Editing a minibinder against a bacterial VOC family protein

The target was a VOC family protein from bacteria, with the sequence: ATDSGTFHDFTFTPGVSMIVSCRDQEEIDRYWAGLSAVPEAERCGWCVDRWGVSWQVVPYNIAELMADAATRDKILHMGKIDLTKL

The starting design was this 89-residue minibinder: DILLMRRIRRVVRQIIRYVRFVLRDRPGIVVAPRKVRVRDLRHVDLPGGLVRVTFTLRLNLNDDDDDDDDEANYLPIEVIAIIRRPPNQ

All structures here were computed rather than measured, so every effect on binding is a prediction.

The first round made I15->V and F21->W, both in the binder's first helix, and the complex was predicted to hold less tightly than the starting design, our baseline. I15 had rested against the target's F10 and V16, whereas the shorter valine only grazed V16 and M18. W21 kept the contact with the target's W51 and added F7. The added aromatic contact may not have made up for the thinner packing at position 15, though the two effects could not be separated. Neither edit was kept.

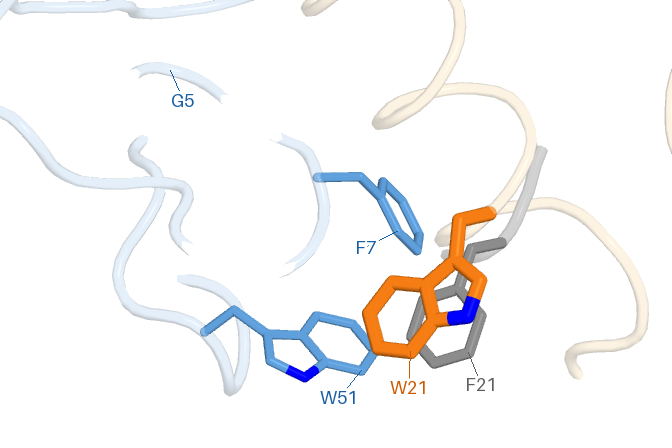
F21->W near the target's G5, F7 and W51, with the old side chain gray, the new one orange and target residues blue. Each close-up shows one of several predicted models, with close polar atoms joined by dashes; the text follows the consensus of the predictions, so the two can differ.

The short version for R84->N, in the binder's fourth strand: likely no change in binding. The arginine had made no lasting contact, and the asparagine just brushed the target's P14. Elsewhere, binder I15 and Y18 picked up the target's F12, and binder L23 met Y31, with no net benefit. Position 84 seemed peripheral, and the baseline stood.

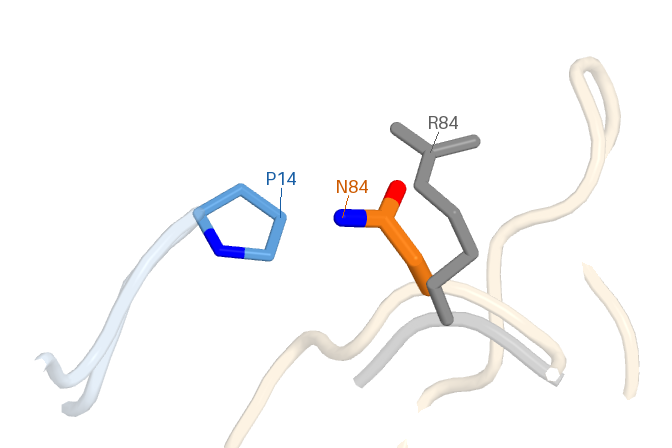
R84->N beside the target's P14.

Once E78->D and I80->L were introduced into that same strand, the design became a tighter binder in the prediction. Both positions kept their backbone hydrogen bonds, 78 to the target's I19 and 80 to S17, as expected where two strands pair through their main chains. The shorter aspartate gave up the glutamate's packing against I19, while binder I15 gained the target's F12. These small shifts did not clearly explain the gain or single out either edit. The pair became the new baseline.

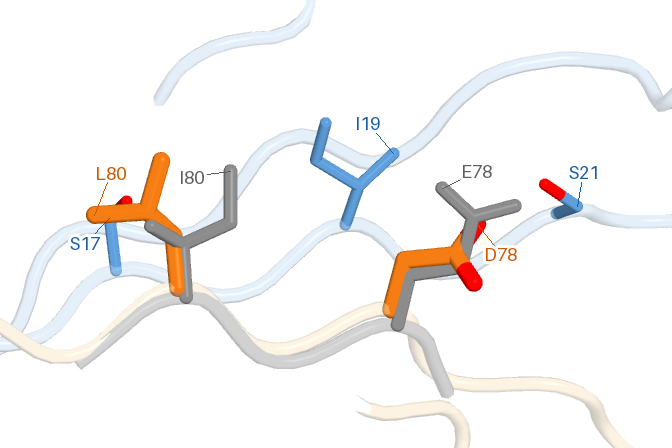
E78->D and I80->L along the target's S17, I19 and S21.

Carrying Y18->N and L61->F, the binder was predicted to interact far more weakly than the baseline, and it could no longer be placed reliably on the target. Y18, in the first helix, had lain among the target's F7, M18, W51 and V53 while hydrogen bonding to D49. L61, in a loop, had only skimmed R23, E27 and Y31. Tyrosine offers a broad ring with a polar tip, which asparagine cannot reproduce, so I suspected position 18, although F61 was not tested alone. Both edits were dropped.

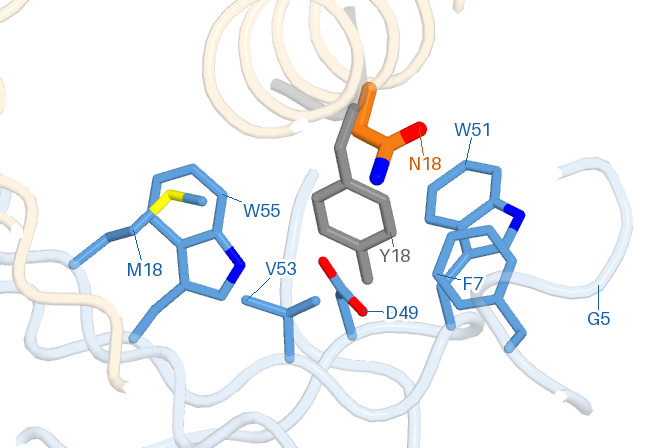
Y18->N among the target's G5, F7, M18, D49, W51, V53 and W55.

With I29->R, in the loop after the first helix, the modelled complex held about as tightly as the baseline. The isoleucine had leaned on the target's Y31, and the arginine found no consistent partner. That hydrophobic contact was apparently dispensable, but the edit offered nothing and was not kept.

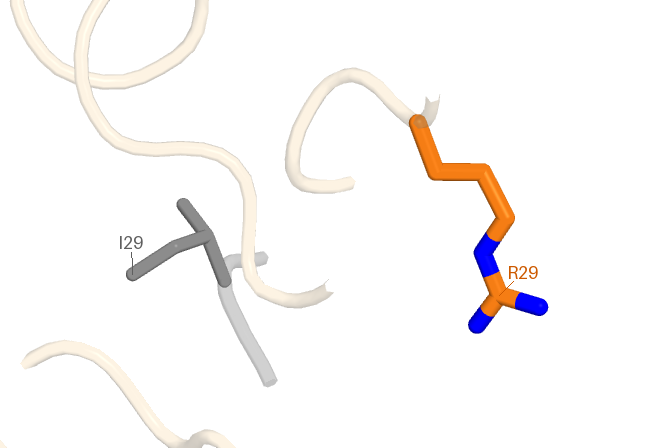
I29->R, with the old binder laid onto the new pose and no target residue near enough to draw.

For D78->S, the verdict was likely worse binding. Serine preserved the backbone hydrogen bond to the target's I19, yet binder F21 lost the target's F7, and binder I77 lost M18. The side chain at 78 may therefore influence how the strand and helix settle, even when its direct contact is through the main chain. D78 stayed.

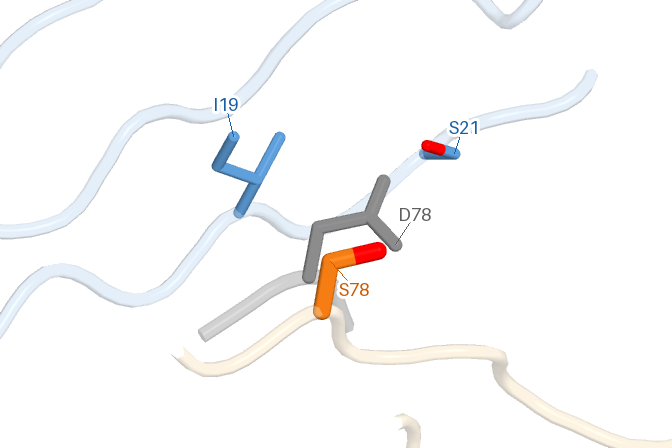
D78->S opposite the target's I19 and S21.

With L61->Y and L80->V in place, the design became a weaker binder in the model. Y61 turned a glancing loop contact into a hydrogen bond with the target's Y31, and V80 retained the backbone bond to S17. Binder R17 and L23 gained contacts with the target's F7 and Y31, respectively, but I82, further along the strand, came off P14. A new hydrogen bond was evidently no guarantee of improvement, and the pair was set aside.

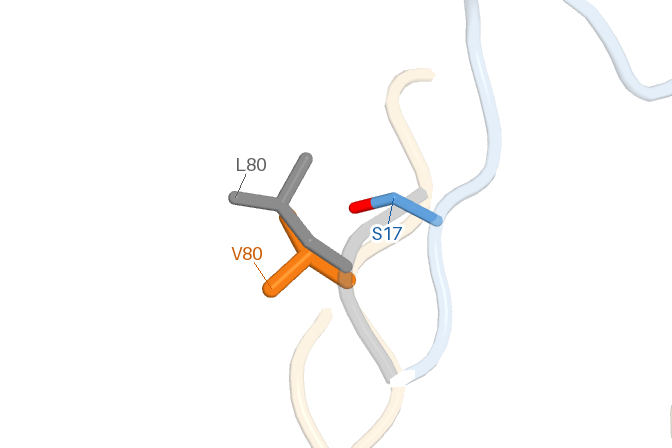
L80->V next to the target's S17.

The variant bearing V22->L and I83->R had a much weaker predicted interaction than the baseline, with no trustworthy placement on the target. V22 had sat against the target's W51 from the first helix, while I83, in the fourth strand, had lightly touched T13 and P14. A longer leucine might have crowded the helix against W51, or the arginine might have disturbed the strand. With no dependable structure to decide between them, both were discarded.

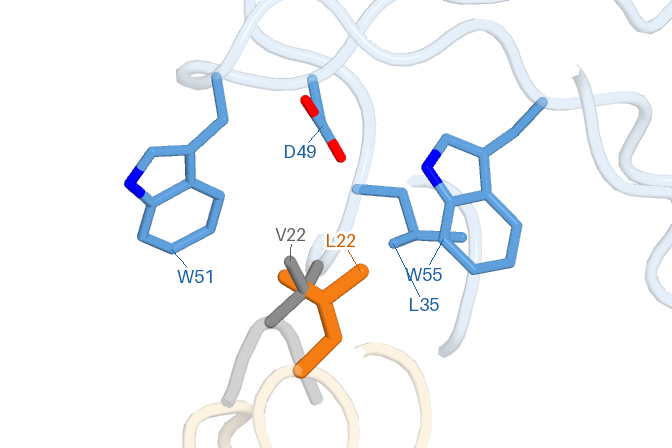
V22->L near the target's L35, D49, W51 and W55.

The complex formed after I15->Y and Y18->A was expected to be far less tight than the baseline, and its geometry was again unresolved. Alanine removed both the ring that had nestled among the target's hydrophobic residues and the hydroxyl available to D49. Tyrosine at 15 added bulk where isoleucine had fitted against the target's F12 and V16. Both variants lacking Y18 had now fared very badly, which suggested an anchoring role, though each carried a second edit. The baseline was unchanged.

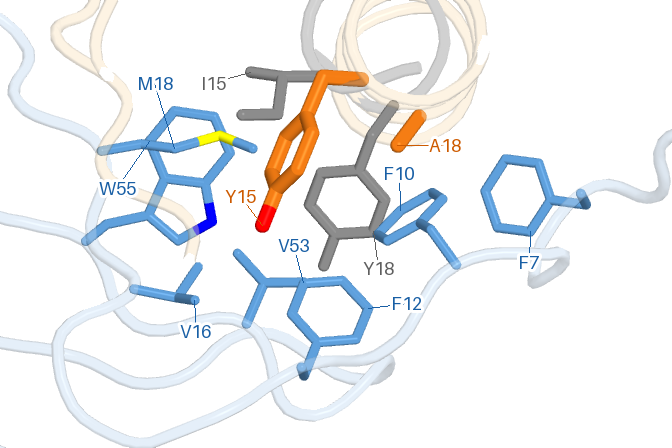
Y18->A and I15->Y amid the target's F7, F10, F12, V16, M18, V53 and W55.

The short version for R17->Y and R24->P, both in the first helix: probably no difference in binding. Y17 settled against the target's F7, which the arginine had only grazed, and position 24 stayed clear of the target with either residue. Meanwhile binder I29, I77 and I82 lost their packing with the target's Y31, M18 and P14, respectively. Gains and losses may have cancelled, and neither edit went forward.

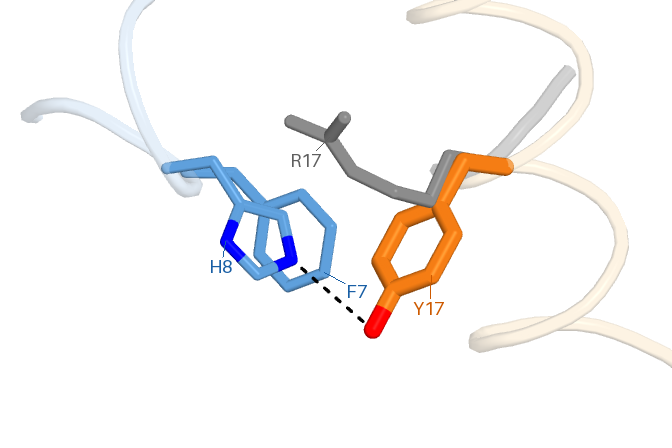
R17->Y by the target's F7 and H8.

Once N73->T was made in the loop before the fourth strand, the design was predicted to be a weaker binder. The asparagine had made only faint contact with the target's R23, and threonine lost it. So small a change hardly explained the result; perhaps the branched threonine suited the loop's backbone shape less well. N73 was retained.

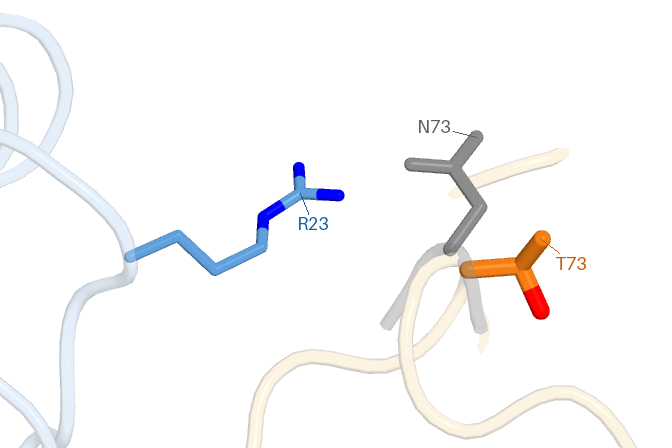
N73->T near the target's R23.

Carrying L23->A and R26->H in the first helix, the binder formed a weaker computed interaction than the baseline. Alanine gave up the leucine's light contacts with the target's Y31 and L35. H26 kept the arginine's contact with G34, added packing against R30 and Y31, and hydrogen bonded to their backbone. However, binder P76 lost its main-chain bond to the target's S21, so the closer fit at the helix end may have come at the expense of strand pairing. The edits were not kept.

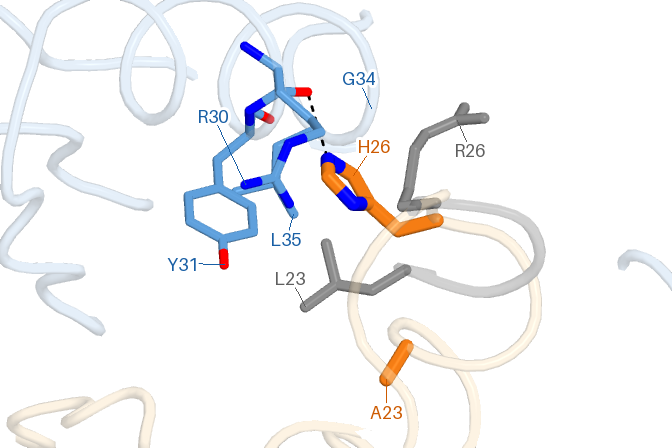
R26->H and L23->A facing the target's R30, Y31, G34 and L35.

With L80->V on its own, the complex was predicted to be about as tight as the baseline. The backbone bond to the target's S17 persisted, as it had with isoleucine and leucine. This pointed to L61->Y as the likely liability in the earlier pairing with V80, despite its hydrogen bond. L80 remained in the baseline.

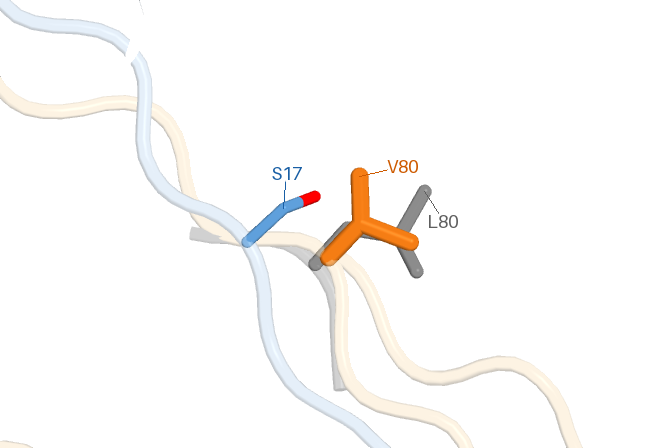
L80->V alongside the target's S17.

For L23->F and L75->M, the outlook was much worse binding. F23 reached the target's L35 and W55, and M75, in the fourth strand, kept the leucine's contacts with V20 and Y31. Yet the backbone bond between binder P76 and target S21 disappeared again. The rigid ring may have wedged that end of the interface open, although the methionine could also have contributed. Both were dropped.

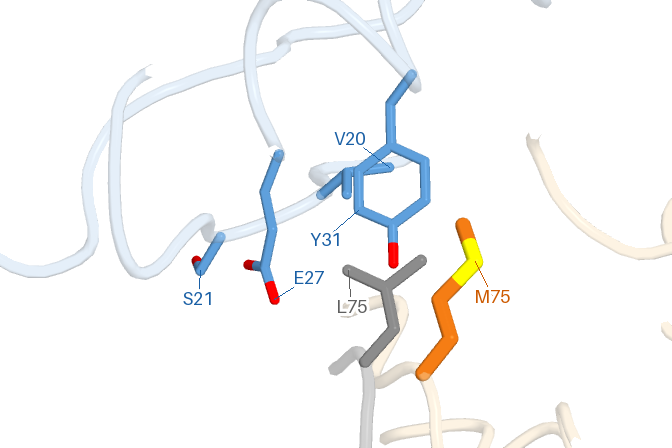
L75->M beside the target's V20, S21, E27 and Y31.

Once P27->V was introduced at the end of the first helix, the design became a tighter binder in the model. Proline had only brushed the target's R30. Valine lay against both R30 and Y31 and made a backbone hydrogen bond to R30. Nearby, binder L23 settled onto the target's Y31 and binder R26 reached R50 and W51, although F21 lost F7. Replacing proline frees the backbone and restores its amide hydrogen, which plausibly let this end of the helix seat better. V27 joined D78 and L80 in the new baseline.

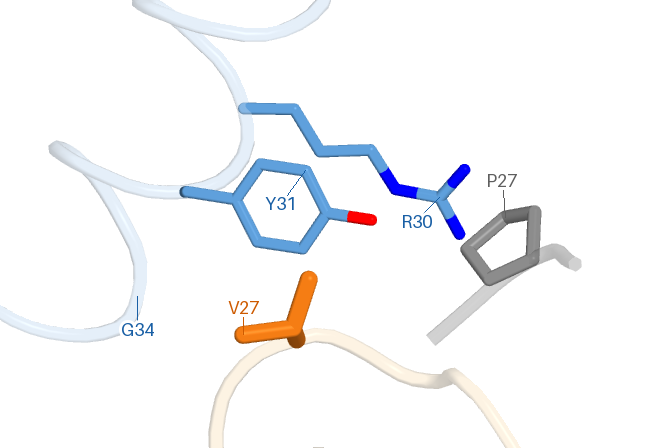
P27->V near the target's R30, Y31 and G34, with the old binder laid onto the new pose.

With F21->L and L23->M, the binder's predicted interaction roughly matched that of the baseline. L21 still met the target's W51, so an aromatic ring seemed unnecessary there. M23 kept Y31 and extended to W55, its flexible chain perhaps easier to accommodate than phenylalanine. Binder R26 gained a hydrogen bond to the backbone of the target's G34, while V27 lost its bond to R30. The baseline stood.

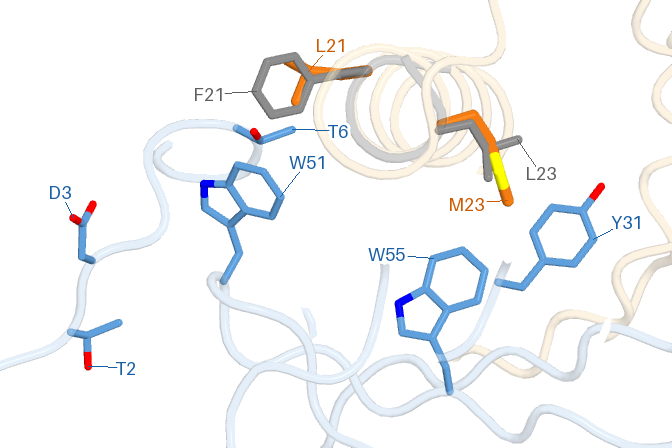
F21->L and L23->M with the target's T2, D3, T6, Y31, W51 and W55.

After A72->L and L75->I, the complex was computed to hold about as well as the baseline. Loop position 72 lost its backbone hydrogen bond to the target's R23, and I75 kept Y31 but let go of V20. Binder I77 took up the V20 contact and F21 regained the target's F7, which may have compensated. Neither edit was adopted.

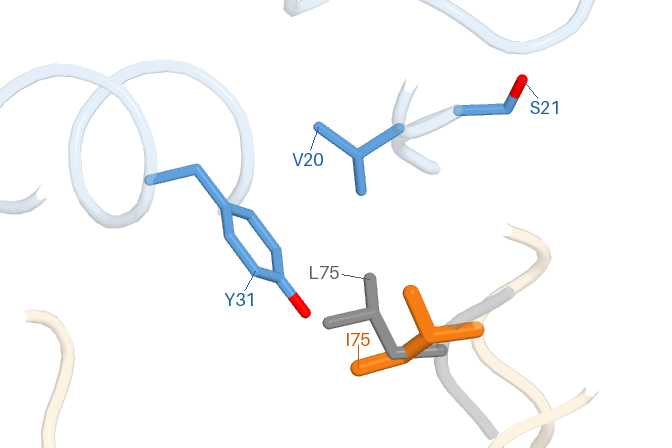
L75->I near the target's V20, S21 and Y31.

The short version for Q14->R and V27->P, both in the first helix: likely far worse binding. Q14 had rested on the target's F10, whereas arginine only skimmed F10, T11 and F12. The restored proline lost the hydrogen bond to R30 and the packing against R30 and Y31, merely grazing A33 and G34, and binder I29 shifted from R30 to G34. This fitted the earlier benefit of valine, but the size of the loss suggested that R14 might have hurt too. Both edits were discarded.

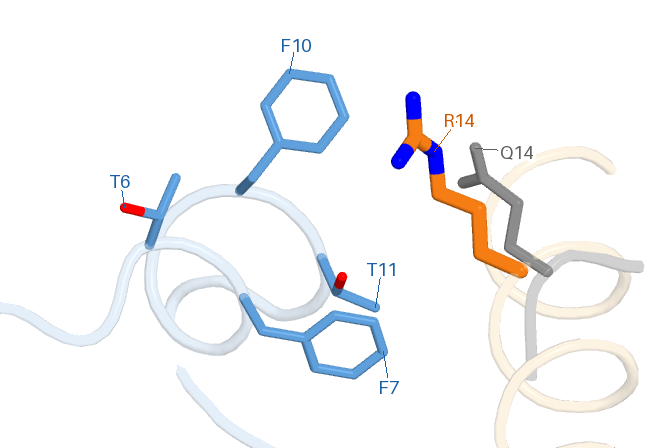
Q14->R near the target's T6, F7, F10 and T11.

The best design overall carried P27->V, E78->D and I80->L, and was predicted to bind far better than the start. Its sequence was: DILLMRRIRRVVRQIIRYVRFVLRDRVGIVVAPRKVRVRDLRHVDLPGGLVRVTFTLRLNLNDDDDDDDDEANYLPIDVLAIIRRPPNQ

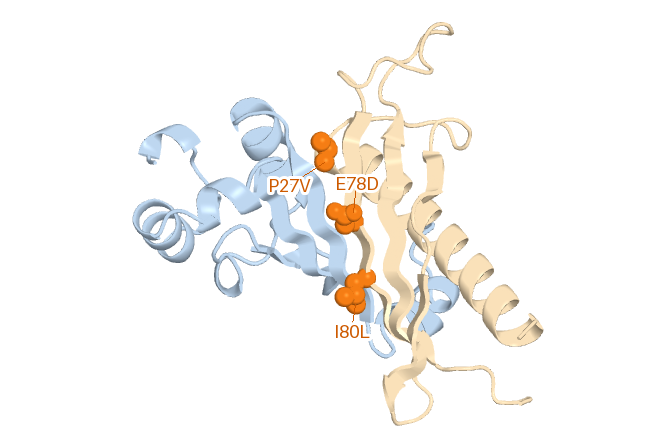
The whole final complex, with the target pale blue, the binder pale orange and the side chains that differ from the start as orange spheres.

The predictions favored a binder that pairs a strand with the target's strand and lays a helix over the neighboring hydrophobic surface. Binder P76, D78, L80 and I82 made backbone hydrogen bonds to the target's S21, I19, S17 and G15, respectively, while hydrophobic L75, I77 and V79 covered V20, Y31, M18 and W55. Aspartate was preferred to serine at 78, and either leucine or valine served at 80.

On the helix, the models favored tyrosine at 18, with its ring among the target's F7, M18, W51 and V53 and its hydrogen bond to D49. Around it they favored keeping Q14 against the target's F10, aliphatic I15 and V19 against V16 and M18, and phenylalanine or leucine at 21 with compact V22 against W51. Leucine or methionine at 23 and valine at 27 suited the surface around the target's Y31 and R30.

The predictions argued against proline at 27, threonine at 73 and, more tentatively, aromatics at 61. Evidence from paired edits also counted against shrinking Y18, enlarging V22, or putting alanine or phenylalanine at 23. Above all, added side-chain contacts were not favored when they came with a loss of strand pairing.